Nanobody variants against a Treponema nucleotidyltransferase domain protein

The target is a polymerase beta nucleotidyltransferase domain-containing protein from Treponema.

Target sequence: MMAFGLTLKQEKIINEIFSKYSQIKKVVVYGSRAKGNFQEGSDIDLTIIEEEIPSSVLLELVNDFDDSLLPIKVDISIFSKLTNQDLIDHIKRVGQVFYQK

Starting nanobody, numbered sequentially rather than by an antibody scheme: EVQLVESGGGVVQPGGSLRLSCAASGFTLSDYYMYWYRQAAGIERELIARIYIAGSTEYVDSVKGRFTISRDNSENTMYLQMNSLRAEDTGLYYCAKQTPIDVKNVGELIWGQGTLVTVSS

Predicted complex (target, then binder):
Amino acid sequence: MMAFGLTLKQEKIINEIFSKYSQIKKVVVYGSRAKGNFQEGSDIDLTIIEEEIPSSVLLELVNDFDDSLLPIKVDISIFSKLTNQDLIDHIKRVGQVFYQK
Amino acid sequence: EVQLVESGGGVVQPGGSLRLSCAASGFTLSDYYMYWYRQAAGIERELIARIYIAGSTEYVDSVKGRFTISRDNSENTMYLQMNSLRAEDTGLYYCAKQTPIDVKNVGELIWGQGTLVTVSS
């Protein structure tokens, strides 16, 4: 089953990047790709569930996505660090497990 | 209180059709994406289909082309139309909703009681 409008290659690239970091165990997708109203070029909005992610790991993760061959932008956040309540409520309601170690 | 109630299961011959219903209460069904799972005897529940909030649908290969999800938002009900049924489609059919995301309980599901589908000659 194809997930969230990603090709199997795109999904594999994203999952391989996350798998490099032992601190990252569970990642949730939200936004248009979780709701199903995305377009082919839509961003993918991802949030990491683990609270204790070193800033060096987050920076390296962002660099890995920037260096990848993905044709879409990957937005990365840490769920516990989010402060916009409307965004938090959205993620709680529509979020789907995307990656699980 | 969130509740899901499946109905419409029964005994049918191979090649036959059934329509399952999932009546939802305690939440607005169209605000969430929803799932159909099935469970054959001795096997873990397997995801077979889902419908997104925006109404698009996805299916596993084993049911694609034979099963169709729909919903009636005025009745707060999701359906699974099952055509060209096969013996291997026999099992308990559940609809499911994910609980709200929480740092401790990501991916936990709320289930209905299930409705039995038996495909036999």

Every structure and outcome here is a computed prediction, and none comes from a laboratory measurement.

1. Suppose we make S56K in the binder's CDR2. Would that be an upgrade for binding? Result: Yes, a predicted upgrade. Serine only grazes target G36, whereas lysine rests against target G36 and F38, probably because its long hydrocarbon stem can reach the aromatic ring. S56K is carried forward.

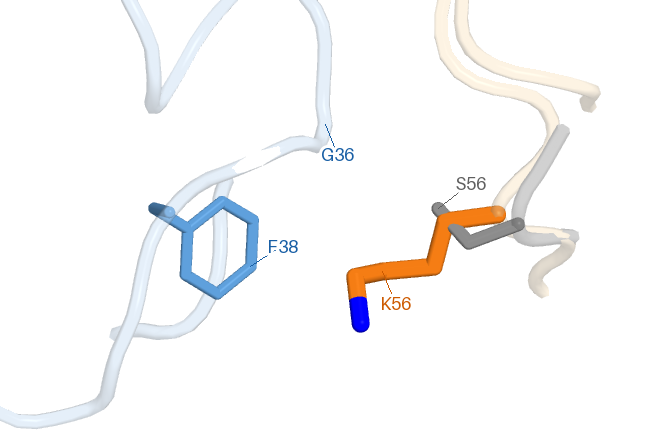
S56K beside target G36 and F38, with the old side chain gray, the new one orange and target residues blue. These views use one predicted model apiece and draw its polar contacts as dashes; the discussion ignores those that don't recur across predictions.

2. Is Y52N/Q98D a gain or a loss against the best design so far? Result: A large predicted loss. In CDR2, Y52 lies against target F4, A34, K35 and G36 and hydrogen-bonds to the F4 backbone. In CDR3, Q98 bonds to the backbone of target G95. Shorter replacements may not reach these partners, but the variant cannot be placed reliably, and neither mutation can be blamed alone.

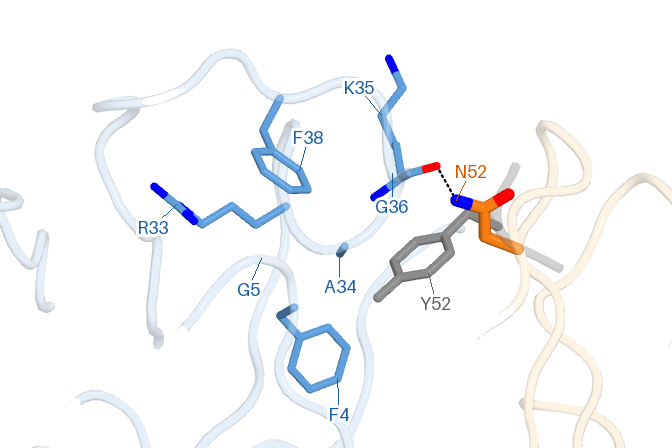
Y52N with target F4, A34, K35 and G36.

3. How does Y52T alter the way the binder recognises the target? Result: Predicted recognition worsens sharply. Threonine bonds to the backbone of target K35 but gives up the tyrosine's broad packing and its bond to target F4. Binder K56 also leaves target F38. A small polar group apparently cannot replace the ring.

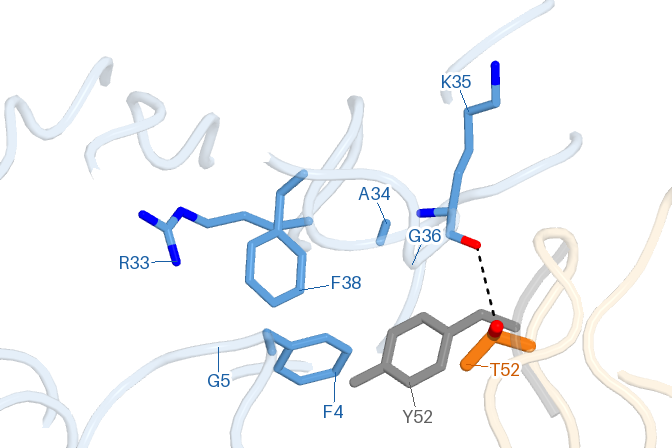
Y52T with target F4, A34, K35, G36 and F38.

4. Suppose we swap in D31Y/V106Y. Is that an upgrade? Result: No, a steep predicted downgrade. D31 in CDR1 only brushes target R93, while V106 in CDR3 nestles against target K26 and I49, its backbone bonding to K26. Tyrosine may crowd that site, but there is no dependable model of this pair to show it.

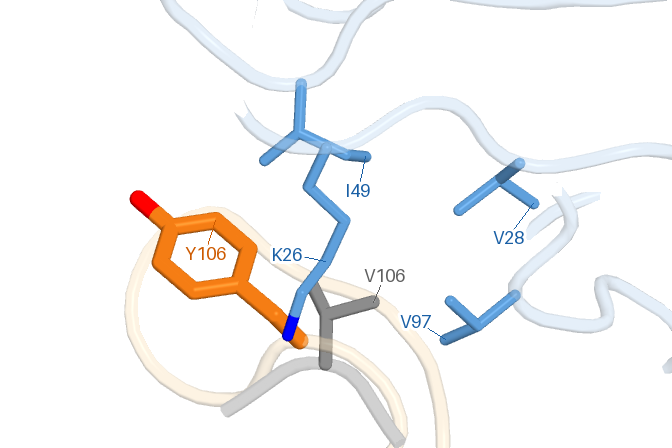
V106Y with target K26, V28, I49 and V97.

5. Would you call A54D a gain or a loss for binding? Result: A predicted loss. This CDR2 position keeps its backbone bond to target K35 and its contact with target G36, but trades packing against target N37 for a bond to that residue's backbone. The bond may not repay the cost of pulling water off a carboxylate.

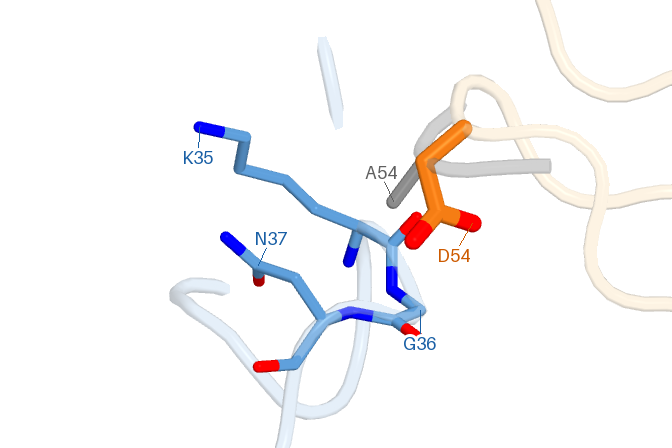
A54D with target K35, G36 and N37.

6. What does L29V do to recognition? Result: Predicted recognition is essentially unchanged. Neither side chain at this CDR1 position makes lasting contact with the target, which probably explains the indifference. Leucine stays.

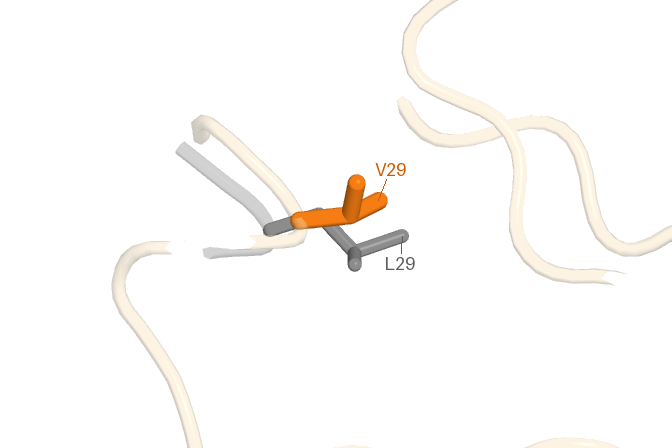
L29V, with no target residue near enough to draw.

7. Suppose we try Y33N/I101D. Would binding benefit? Result: No, a predicted downgrade. In CDR3, I101 sits against target V28, K92 and G95 and shares a backbone bond with K92; aspartate merely skims K92. In CDR1, N33 exchanges the tyrosine's packing against target F4 and Q96 for a bond to the target A34 backbone. Lost nonpolar contact is a plausible cause, though other contacts shift too and the mutations are not separated.

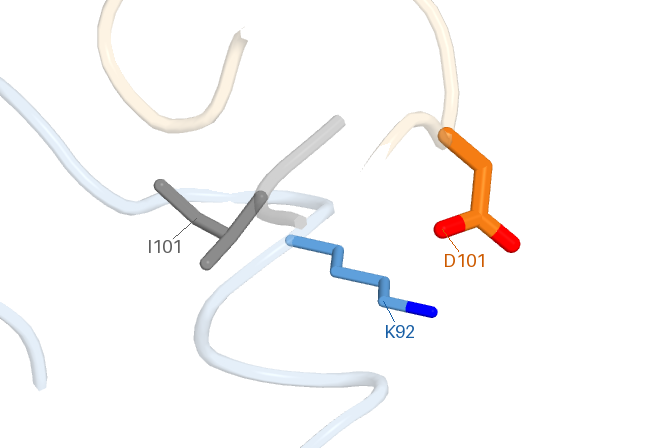
I101D near target K92, with the old binder laid onto the new pose.

8. Is R50F, in your view, a gain or a loss? Result: Seemingly neither; the prediction is a wash. R50 in CDR2 touches target M1 and bonds to the backbone of target M2. Phenylalanine keeps neither contact, while binder Y52 picks up target F38. The arginine's contacts look dispensable, but R50F is not adopted.

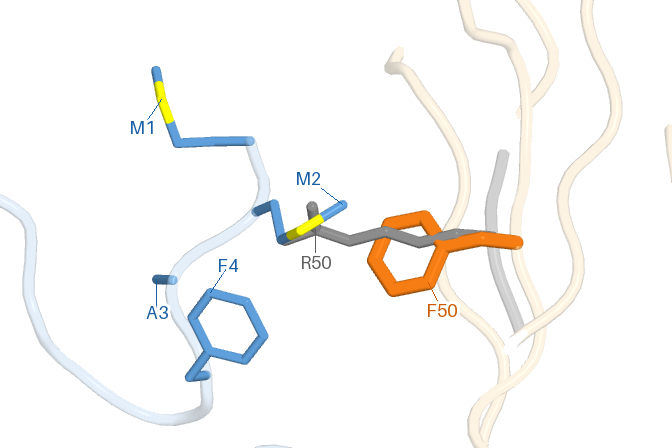
R50F with target M1, M2, A3 and F4.

9. How does I53Y change recognition? Result: It is predicted to worsen greatly. I53 in CDR2 fits against target K35 and V94 and pairs its backbone with that of K35. A bulky ring may disrupt this close approach, although the variant yields no trustworthy arrangement to inspect.

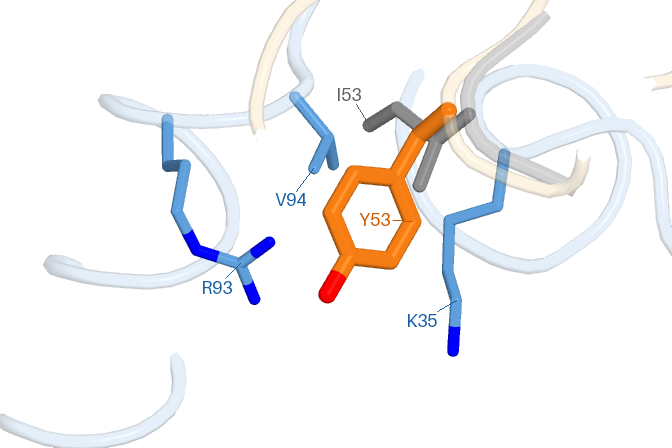
I53Y with target K35, R93 and V94.

10. Suppose Q98Y goes in. Would that be an upgrade? Result: No, a severe predicted downgrade. The new complex is too uncertain to read. Glutamine's flexible amide reaches the backbone of target G95, and a rigid ring probably cannot reproduce that hydrogen bond in the same space.

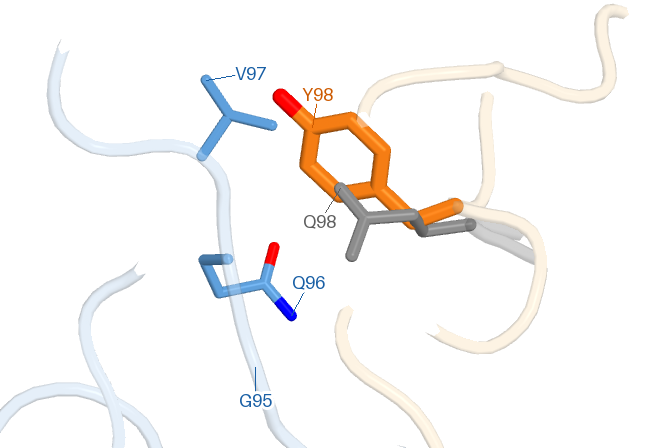
Q98Y with target G95, Q96 and V97.

11. Would you judge V106L a gain or a loss? Result: A predicted loss. Leucine still meets target K26 and I49 and adds target V28 and V97, but the backbone bond to K26 disappears. The longer side chain may push the loop out of position, so touching more residues need not mean fitting better.

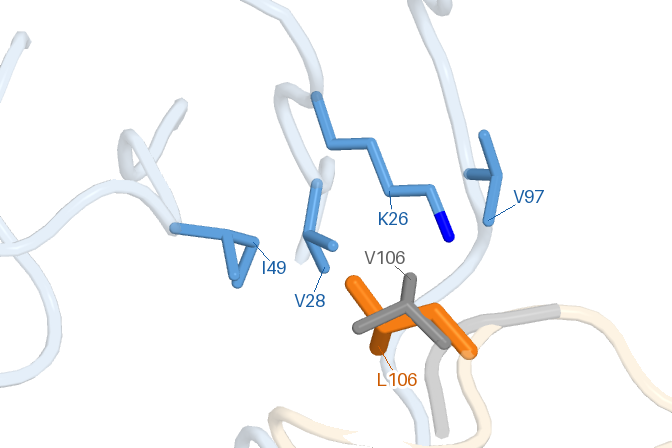
V106L with target K26, V28, I49 and V97.

12. How does E58A/P100D affect recognition? Result: Modelled recognition worsens. Position 58 in CDR2 still touches target M1, and D100 in CDR3 leans on target K92, which proline only grazed. Those local contacts do not explain the decline. The cost may lie elsewhere, as binder Y52 loses its packing with target F4, and binder I101 with target V28.

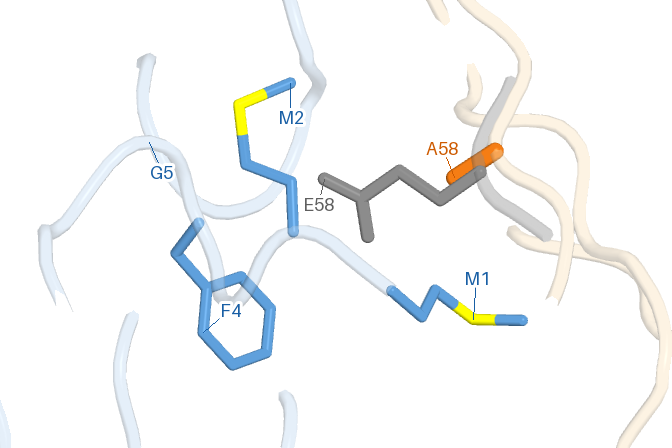
E58A with target M1, M2, F4 and G5.

13. Suppose we introduce D31Y/Q98T. Is that a step up? Result: No, a predicted step down. Y31 loses the aspartate's faint contact with target R93. T98 just brushes target Q96 and makes no bond to target G95. Threonine may be too short, though the pairing leaves each mutation's share unknown.

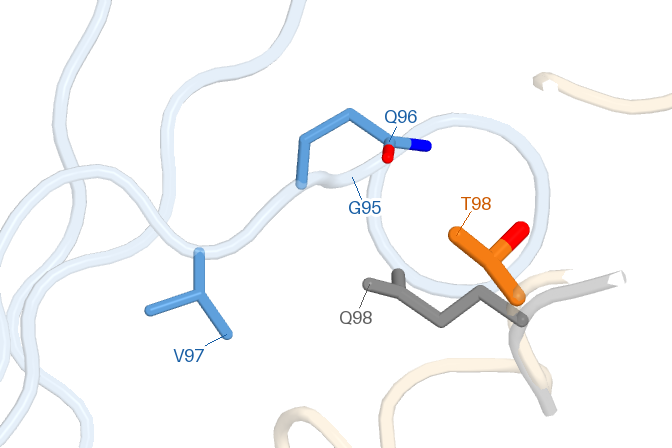
Q98T with target G95, Q96 and V97.

14. Is V106W a gain or a loss for binding? Result: A heavy predicted loss. Tryptophan remains against target K26 and I49 but lacks the backbone bond. Binder I101 also loses its packing with target K92, and binder V103 with target F79, suggesting that bulk here unsettles much of CDR3.

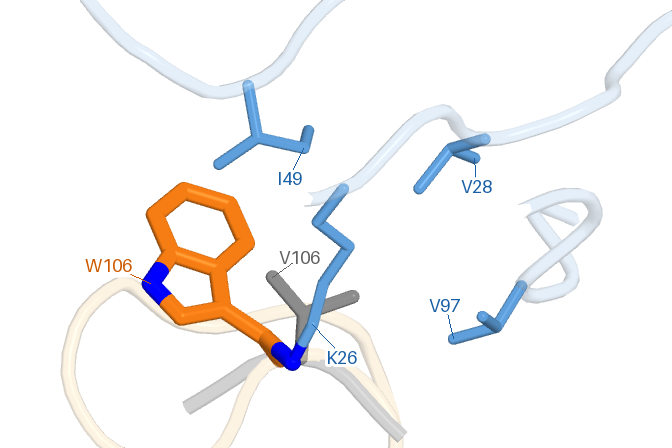
V106W with target K26, V28, I49 and V97.

15. How does Y33W alter recognition? Result: Predicted recognition improves. Tryptophan keeps contact with target F4 and Q96, adds target A34, and bonds to the backbones of target A34 and V94. Binder P100 settles against target K92, while binder I53 loses its packing with target K35. The indole's broader face and NH donor seem to suit this patch. Y33W joins S56K in the best design so far.

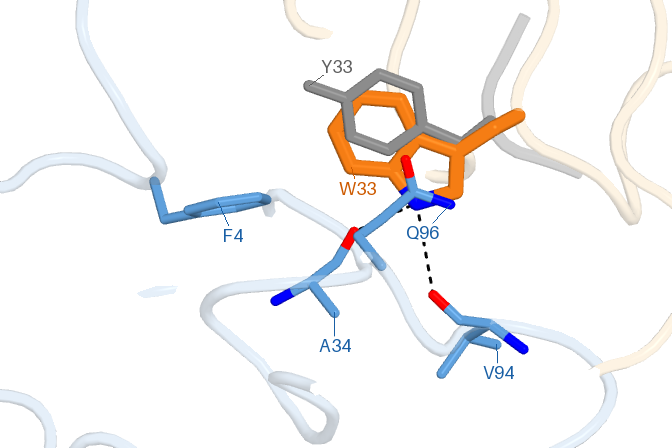
Y33W with target F4, A34, V94 and Q96.

16. Suppose we add Y32T/V106I. Would that be an upgrade? Result: No, a predicted downgrade. I106 retains target K26 and I49, but T32 in CDR1 loses the ring's contact with target R93. Bonds from binder D31 to target R93 and from binder W33 to target V94 also go. Y32 may brace its loop, though a cost from isoleucine cannot be excluded.

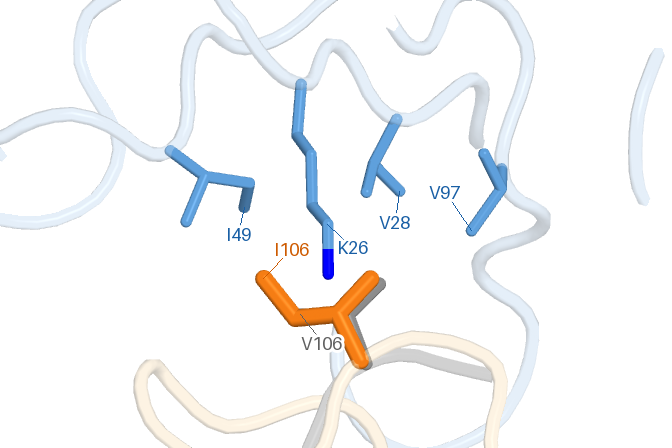
V106I with target K26, V28, I49 and V97.

17. Would you expect a gain or a loss from W33T/R50A? Result: A predicted gain. T33 gives up the tryptophan's wider contacts but still touches target Q96 and now hydrogen-bonds to it. Position 50 shifts from target M1 to M2, which binder Y35 and Y52 now also meet. Binder I53 regains its packing with target K35, while binder K56 leaves target G36. Smaller side chains may together make room for the methionine, but neither earns the credit alone. Both are carried forward.

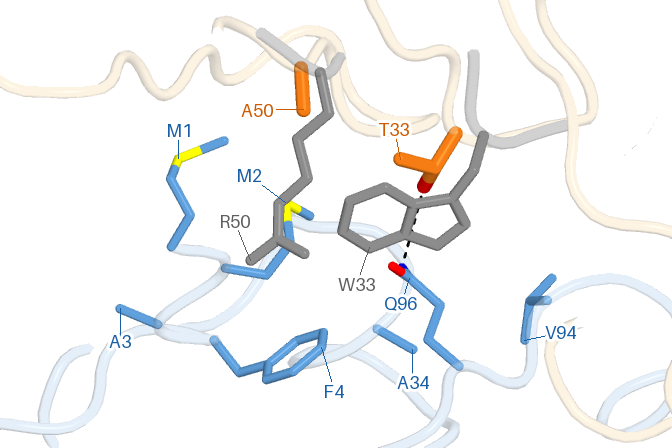
W33T/R50A with target M1, M2, F4, A34, V94 and Q96.

18. What happens to recognition with Y52F/I53R? Result: It worsens markedly in the prediction. F52 preserves the ring's packing but has no hydroxyl for the backbone of target F4. R53 loses the backbone bond to target K35 and brings positive charge near target R93, which binder D31 and Y32 no longer hold. Missing bonds and repulsion could both contribute.

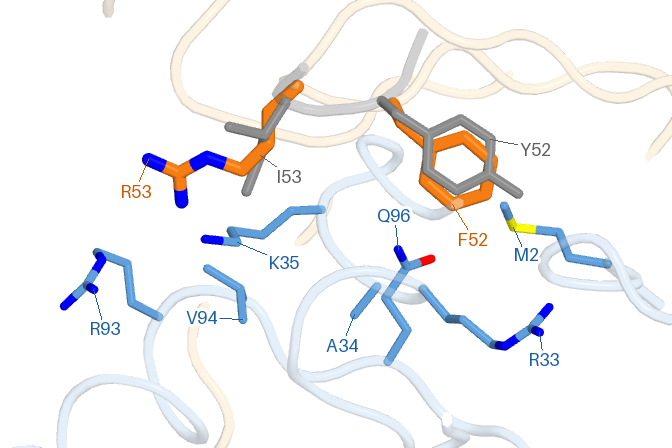
Y52F/I53R with target M2, A34, K35, R93 and V94.

19. Suppose we make D31T/A50S. Is that an upgrade? Result: No, more of a wash in the prediction. T31 keeps the bond to target R93, presumably because it comes from the binder's backbone. S50 is still small and still touches target M2. Binder E58 gains packing with target A3 to no clear benefit, and neither mutation is kept.

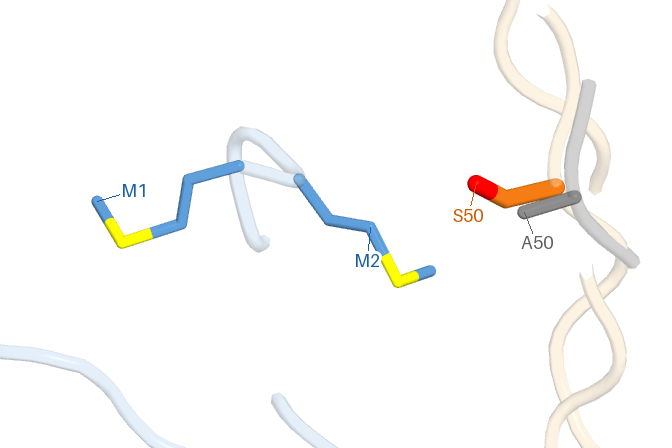
A50S with target M1 and M2.

The best design overall is variant 17, which carries Y33T/R50A/S56K relative to the start. It is predicted to bind far better than the starting nanobody, and its interface is modelled with confidence.

Final sequence: EVQLVESGGGVVQPGGSLRLSCAASGFTLSDYTMYWYRQAAGIERELIAAIYIAGKTEYVDSVKGRFTISRDNSENTMYLQMNSLRAEDTGLYYCAKQTPIDVKNVGELIWGQGTLVTVSS

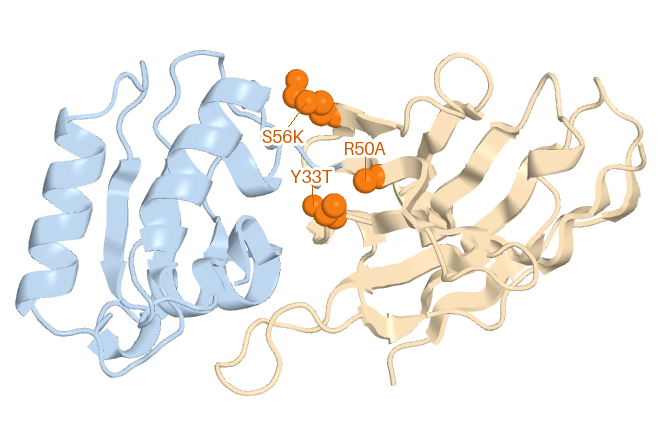
The whole final complex, with the target pale blue, the binder pale orange and the Y33T/R50A/S56K side chains as orange spheres.

So what does this target want from a binder? In CDR2, the predictions favor tyrosine at 52, its ring against target M2, F4 and A34 to G36 and its hydroxyl at the F4 backbone. They favor nonpolar I53 and small A54, both backbone-bonded to target K35, and a long lysine at 56 reaching target F38. Small residues at 33 and 50 do best as a pair, with threonine bonding to target Q96 and alanine beside target M2, although tryptophan at 33 helps while R50 remains. Nearby, binder Y32 holds target R93, and binder Y35 contacts target M2 and Q96.

In CDR3, the predictions favor glutamine at 98 for the target G95 backbone and modest hydrophobic side chains beyond it: I101 against target V28 and K92, V103 against target I49 and F79, and V106 against target K26 and I49. They disfavor shrinking 52, aromatic rings at 53 or 98, aspartate at 54 and enlarging 106. On the less direct evidence of paired mutations, they also discourage positive charge at 53, aspartate at 98, 100 or 101, and removing the ring at 32.